Interviewer: What is the target, and where does the binder sit?

Designer: It is a MarR family transcriptional regulator from Alphaproteobacteria. A 63-residue minibinder is modelled against a largely helical patch of its surface. Every structure and outcome here is computed, with nothing measured in a lab.

Interviewer: The target sequence is: MLHEPLHARPDNTPLDMAGLLEILAHNSARPRYAFMVLNLIARAARPNGSAGPDVVQGGALIPLRDWLCDALTPMGHREPGRIALALRVRRDLEAAGSLPAEPEEAERVVEAETRARIRTSSKTNISRAVSDLVRAGMIVRHYQGYRVDHHNRGAQRQAVYTLTPVARRLLQPHSPPATVAPPMRQASLPFG

The starting binder is: DDDDDEYFDILFRELRKALKRGDTKEAAELFRILFFDTDDDDSDITWFFREIFQRFFGFFPEQ

Folding the sequences together gives this model.
Amino acid sequence: MLHEPLHARPDNTPLDMAGLLEILAHNSARPRYAFMVLNLIARAARPNGSAGPDVVQGGALIPLRDWLCDALTPMGHREPGRIALALRVRRDLEAAGSLPAEPEEAERVVEAETRARIRTSSKTNISRAVSDLVRAGMIVRHYQGYRVDHHNRGAQRQAVYTLTPVARRLLQPHSPPATVAPPMRQASLPFG
Amino acid sequence: DDDDDEYFDILFRELRKALKRGDTKEAAELFRILFFDTDDDDSDITWFFREIFQRFFGFFPEQ
Repeated sequence: MLHEPLHARPDNTPLDMAGLLEILAHNSARPRYAFMVLNLIARAARPNGSAGPDVVQGGALIPLRDWLCDALTPMGHREPGRIALALRVRRDLEAAGSLPAEPEEAERVVEAETRARIRTSSKTNISRAVSDLVRAGMIVRHYQGYRVDHHNRGAQRQAVYTLTPVARRLLQPHSPPATVAPPMRQASLPFG
Repeated sequence: DDDDDEYFDILFRELRKALKRGDTKEAAELFRILFFDTDDDDSDITWFFREIFQRFFGFFPEQ
């Protein structure tokens, strides 16, 4: 039935933001989250389009996946959602008899467990989003280029995410990596 | 947690619909809700989405 041939395939058709949102809606059950992950990968990517396996933040190397989790925490757990999660954590700890009686210690335990749950959920959500983005043709996953440790060294956390050319054109045009580009614009004409 | 995700995914789909109809005003409003409805200024992602908004709509989200 799908014999409606589309035009030339994506190598000649520029992707705009509306097209990106449509592709994500078709390829992800959580398209907003996939959109956020894609844009964070693009922010962490070098000019050649590759992000990871580590990101430099504050002078330290942080694994790309951990950096993604930390960056997404404010967007996924805004004030109401974080408060609701912390309340549930507190009730779970009370029910399990694991909540300390001393109030400051109890608060630290609740905060630590809340953060641990956010991290666990975020890692699962990020893995799903990355798979969706690969399926959508936005990124390619690599294992760190050409590192060949065919012995059982056990280090398998070396994923590199590379933006495809279509994604790079939309998310990394020719702009410098800095956000201090000249912001002087008064667009007078919307498209609609 | 999942409740918030459900609401945002609905709004994301409404954003897609607004863009398909060319309703730029509604699309910009939905984009603001999806990515700028927060008081937390600690997030690098908020500054990033401000740049994306300006690139996509041609004006800043505060306007």

Each round mutates the best design so far, the template. How does p.Phe35Ser alter recognition of the target?

Designer: Predicted recognition worsens. Binder Phe35 lies against target Arg32, Phe35 and Met36, and with serine the binder cannot be placed reliably. That suggests the ring supplies important packing.

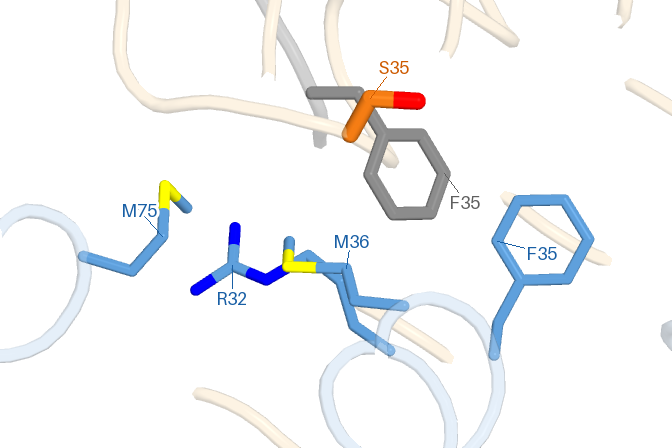
The p.Phe35Ser mutation, old side chain gray and new orange, with target Arg32, Phe35, Met36 and Met75 in blue. In every panel, a dashed line is a polar contact in that particular model; the text goes by what most predictions agree on, which may be fewer bonds.

Interviewer: Is p.Asp9Tyr/p.Leu34Ile a better binder than the template?

Designer: No, they are predicted to be on par. The pose shifts, and binder position 9 trades a salt bridge with target Arg30 for packing against Ala25 and Pro31. Binder position 34 keeps its backbone hydrogen bond to target Arg32.

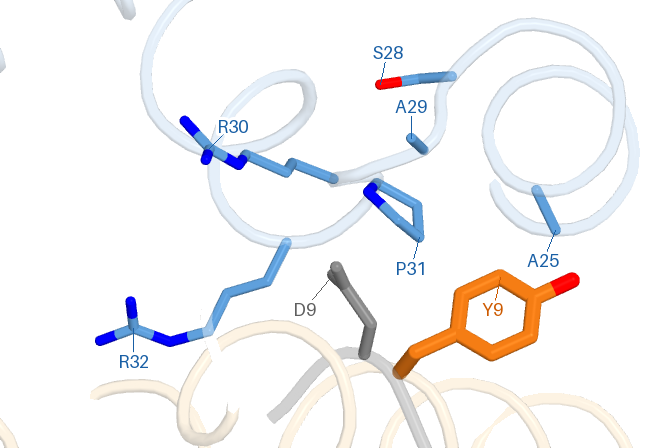
The p.Asp9Tyr mutation with target Ala25, Arg30 and Pro31.

Interviewer: Would p.Arg55Thr compromise the binder's hold?

Designer: Unlikely; the modelled hold stays the same. The binder shifts and position 55 loses target Pro173, so that loop contact seems dispensable.

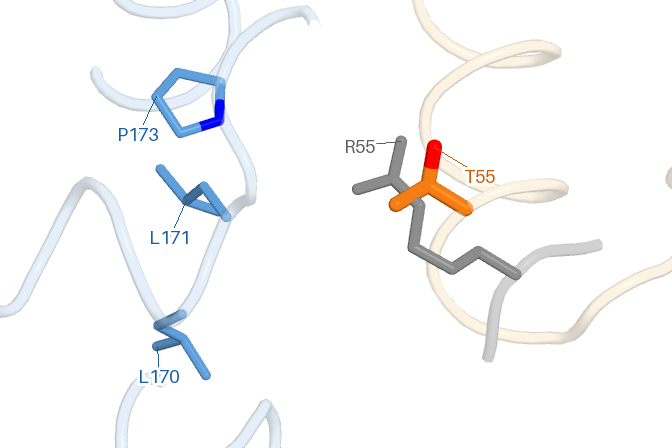
The p.Arg55Thr mutation with target Leu170, Leu171 and Pro173.

Interviewer: If the template acquires p.Ile45Met/p.Phe60Ile, which way does binding move?

Designer: Probably nowhere; the prediction is flat. In an altered pose, binder position 45 keeps target Met75 and swaps Leu40 for Ala71, plausibly an even hydrophobic trade. Binder position 60 has no lasting contact either way.

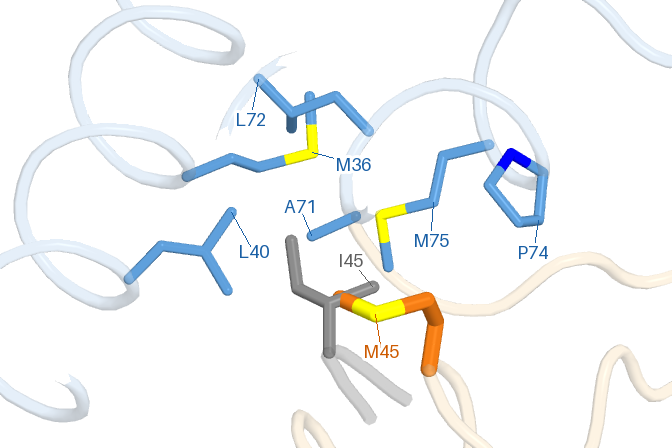
The p.Ile45Met mutation with target Leu40, Ala71 and Met75.

Interviewer: Could p.Thr38Ala boost affinity?

Designer: No, binding is expected to stay level. Neither side chain at this binder loop position consistently reaches the target.

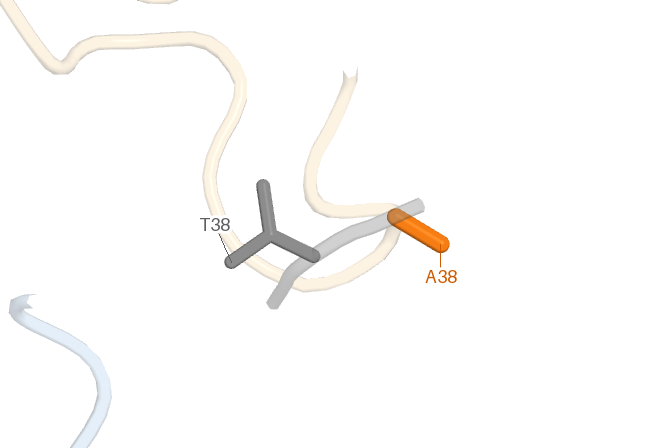
The p.Thr38Ala mutation, with the old binder laid onto the new pose and no target residue close enough to draw.

Interviewer: What does p.Phe60Tyr do to recognition?

Designer: Computed recognition is unchanged, although the pose moves. Like phenylalanine and isoleucine, tyrosine finds no stable partner from this binder loop.

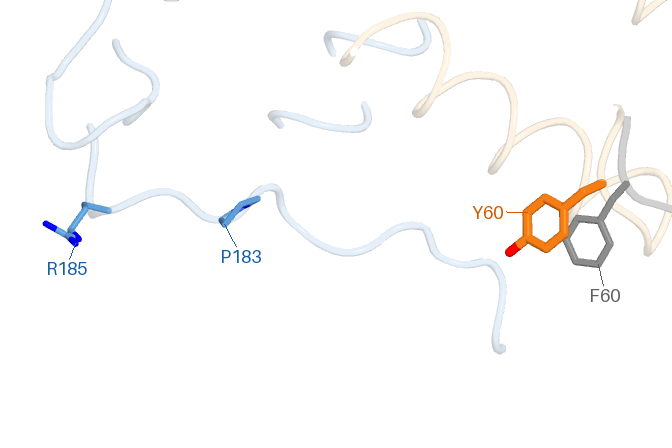
The p.Phe60Tyr mutation with target Pro183 and Arg185.

Interviewer: Does p.Phe8Asp/p.Ile52Ser make a better binder?

Designer: No, predicted binding is comparable. Binder Asp8 adds a salt bridge to the existing contact with target Arg32, while binder Ser52 hydrogen-bonds to target Asn39 where isoleucine packed. The pose shifts and binder Arg16 gains target Ala25. The new contacts may offset the lost hydrophobic bulk.

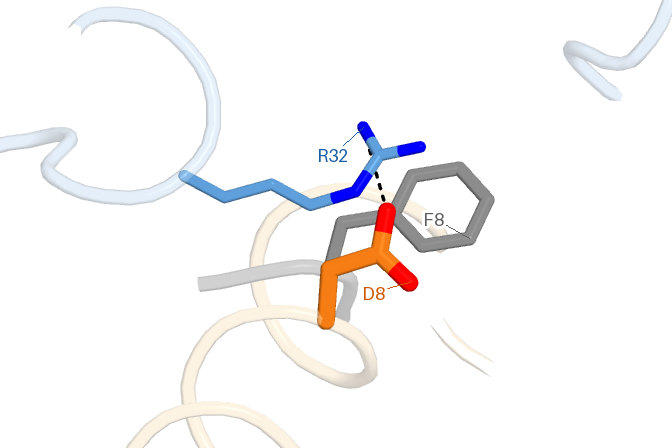
The p.Phe8Asp mutation with target Arg32.

Interviewer: Would p.Phe59Gly loosen the hold?

Designer: Unlikely; the predicted hold is about the same. The binder repositions, but this loop residue has no persistent target contact before or after. The starting design remains the template.

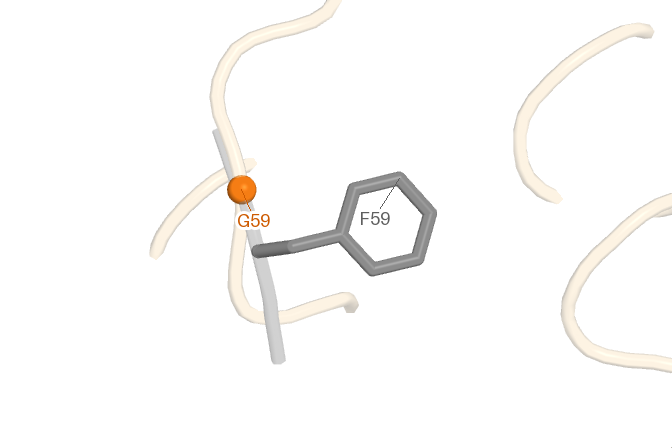
The p.Phe59Gly mutation, with no target residue close enough to draw.

Interviewer: With p.Phe48Ala, which direction does binding take?

Designer: Upward, the predictions say, and this becomes the template. On the binder's third helix, alanine still meets target Asn39 and Arg43, while a change of pose brings binder Asp44 against target Trp67. Perhaps the smaller side chain lets the helix seat better.

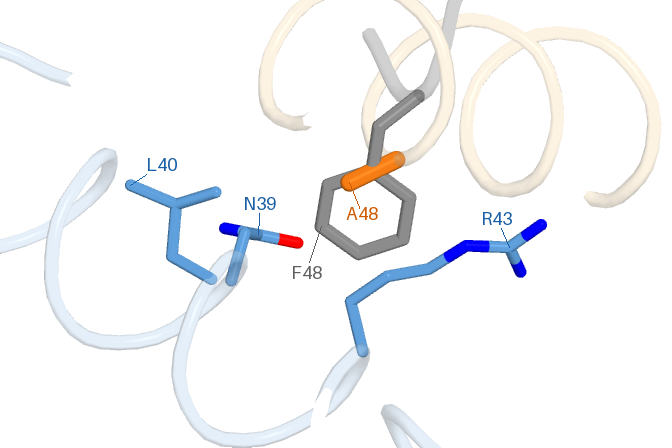
The p.Phe48Ala mutation with target Asn39, Leu40 and Arg43.

Interviewer: Could p.Phe12Asn strengthen binding?

Designer: No, predicted binding falls sharply. Phe12, on the binder's first helix, nestles against target Leu21, Pro31 and Arg32, and the asparagine variant has no dependable pose. A small polar group probably cannot replace the ring there.

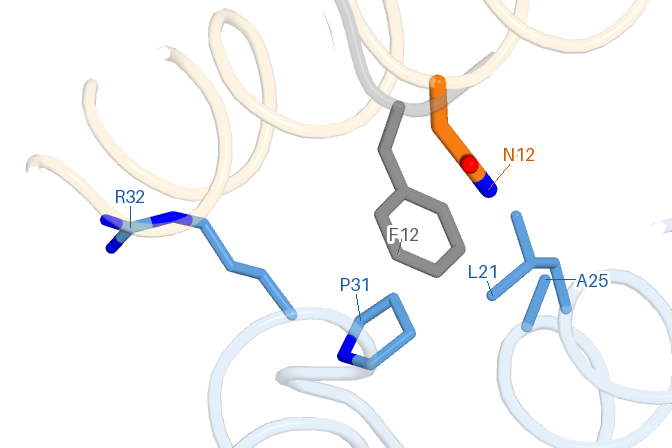
The p.Phe12Asn variant laid onto the earlier design's pose, with target Leu21, Ala25, Pro31 and Arg32.

Interviewer: How does p.Asp41Tyr affect recognition?

Designer: Modelled recognition improves, and the mutation is carried forward. Neither residue steadily touches the target from this loop. Elsewhere, binder Arg16 gains a salt bridge with target Glu22, binder Trp47 and Ala48 lose target Arg43, and Ala48 also loses target Asn39. These contacts do not clearly explain the gain.

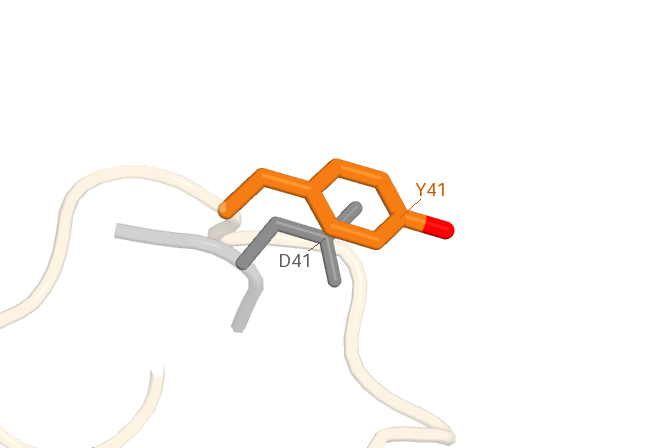
The p.Asp41Tyr mutation, with no target residue close enough to draw.

Interviewer: Is the p.Arg16Lys version a better binder?

Designer: No, it is predicted to be poorer. Lysine keeps target Leu21 and the Glu22 salt bridge, but leans on Glu22 instead of Ala25, and binder Ala48 regains target Arg43. Preserving the charge is apparently not enough.

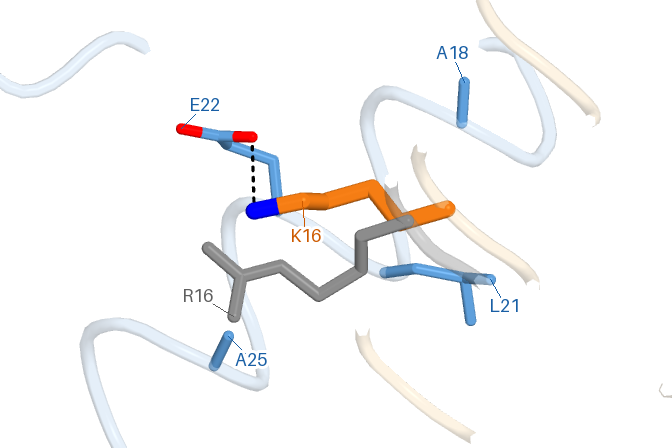
The p.Arg16Lys mutation with target Leu21, Glu22 and Ala25.

Interviewer: Would p.Asp9Trp compromise the hold?

Designer: Yes, the predicted hold is far weaker. Binder Asp9 only grazes target Pro31 in this template, yet tryptophan leaves the binder without a reliable placement. Its larger ring system may not fit, though tyrosine is tolerated in a paired mutation on the starting design, so the cause is uncertain.

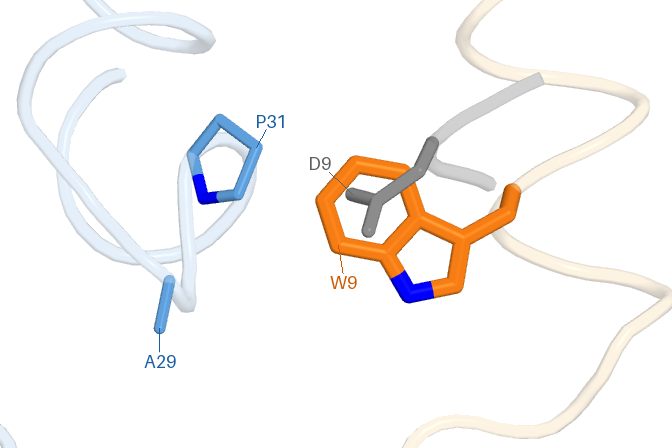
The p.Asp9Trp mutation with target Ala29 and Pro31.

Interviewer: Suppose the template acquires p.Phe12Trp/p.Phe35Tyr. Where does binding go?

Designer: Downward, by prediction. Binder Trp12 keeps the old ring's partners and adds target Phe35, while binder Tyr35 keeps target Phe35 and Met36 but loses Arg32. The shifted pose also brings binder Phe31 to target Met17, and binder Trp47 and Ala48 to target Arg43. Losing target Arg32 may matter, but neither mutation can be blamed alone.

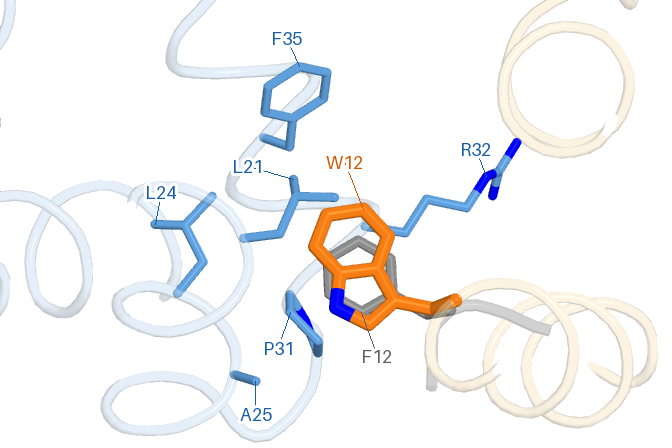
The p.Phe12Trp mutation with target Leu21, Pro31, Arg32 and Phe35.

Interviewer: Could p.Arg55Glu raise affinity?

Designer: No, computed binding stays level. Glutamate still rests on target Pro173, so the charge here seems unimportant. As the pose moves, binder Asp4 gains a salt bridge with target Arg78 and a hydrogen bond to its backbone, while binder Phe49 loses target Phe35.

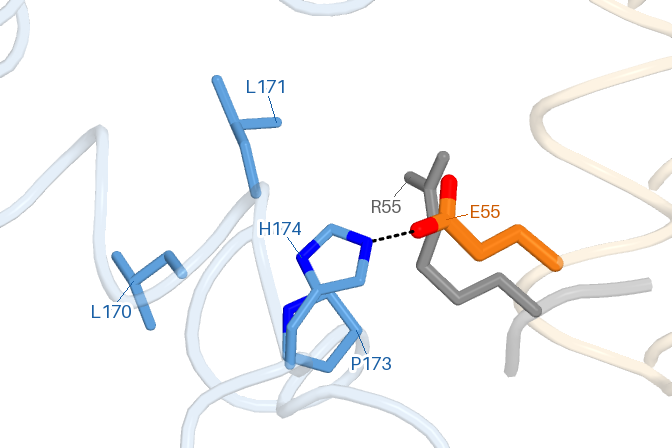
The p.Arg55Glu mutation with target Leu171, Pro173 and His174.

Interviewer: How does p.Phe8Leu/p.Trp47Ala change recognition?

Designer: Recognition is expected to worsen. Binder position 8 still meets target Arg32, and position 47 still just brushes target Arg43. In the new pose, binder Asp5 and Asp9 engage target Arg30, while binder Phe31 leaves target Phe35. That loss may contribute, but the contacts single out neither mutation.

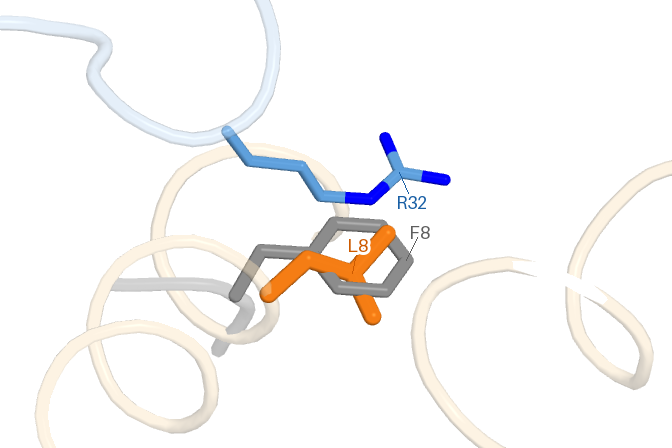
The p.Phe8Leu mutation with target Arg32.

Interviewer: Does p.Arg16Ile bind better than the template?

Designer: Yes, it is predicted to, and it becomes the template. Isoleucine gives up target Ala25 and the Glu22 salt bridge, and sits against Leu21 and Glu22. Binder Ala48 regains target Arg43, but that also happens with lysine. I infer that compact hydrophobic packing suits this spot better than a flexible, charged chain.

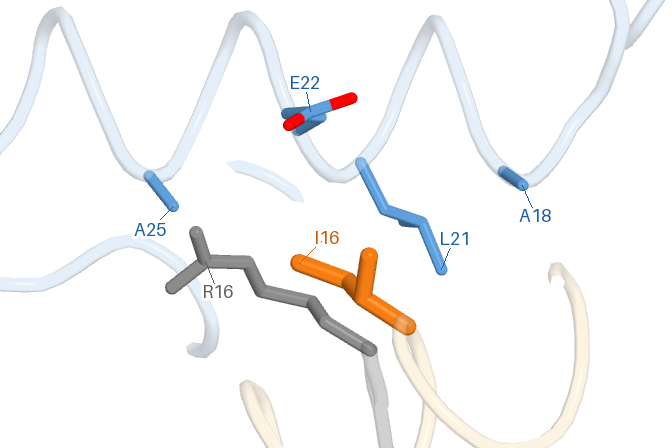
The p.Arg16Ile mutation with target Leu21, Glu22 and Ala25.

Interviewer: Would p.Phe12Tyr/p.Phe49Met weaken the hold?

Designer: Unlikely; the modelled hold tightens, and both mutations are kept. Binder Tyr12 retains target Leu21, Pro31 and Arg32 and adds a hydrogen bond to the Leu21 backbone. Binder Met49, like phenylalanine, contacts target Phe35, Met36 and Asn39. The pose adjusts, with binder Lys20 settling against target Glu22 and binder Ile45 against target Leu72. The hydrogen bond may help, but the credit belongs to the pair.

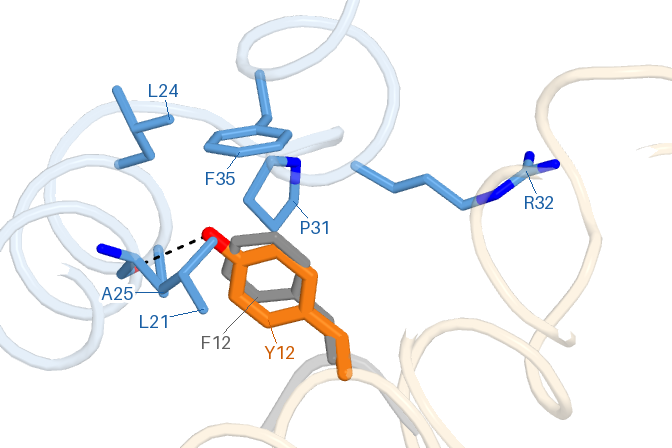
The p.Phe12Tyr mutation with target Leu21, Pro31 and Arg32.

Interviewer: Which design is best overall?

Designer: The one carrying p.Phe12Tyr/p.Arg16Ile/p.Asp41Tyr/p.Phe48Ala/p.Phe49Met. It is predicted to bind far better than the start, with a confidently modelled interface. Its sequence is: DDDDDEYFDILYRELIKALKRGDTKEAAELFRILFFDTDDYDSDITWAMREIFQRFFGFFPEQ

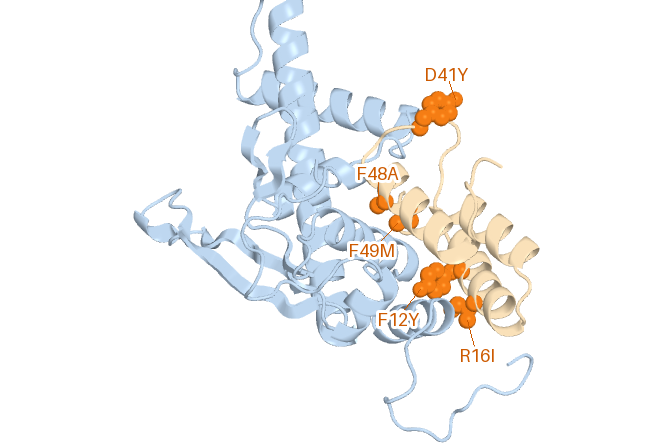
The final complex, target pale blue and binder pale orange, with side chains that differ from the start as orange spheres.

Interviewer: What does this target want from a binder?

Designer: The predictions favor aromatic rings at binder positions 12 and 35: tyrosine or phenylalanine at 12 against target Leu21, Pro31 and Arg32, and phenylalanine at 35 against target Arg32, Phe35 and Met36. They prefer isoleucine at binder position 16, a small alanine at 48 and, for unclear reasons, tyrosine at 41.

In the final model, binder Ile45, Met49, Ile52 and Phe56 extend the hydrophobic face across target Met17, Phe35, Met36 and Leu40. Polar contacts complete it: binder Asp44 hydrogen-bonds to target Gln57 and Trp67, and binder Lys20 and Glu51 pair with target Glu22 and Arg43, respectively.

Binder positions 38, 55, 59 and 60 appear tolerant. The predictions argue against small polar residues at 12 or 35, tryptophan at 9, lysine at 16, and the pairs p.Phe12Trp/p.Phe35Tyr and p.Phe8Leu/p.Trp47Ala.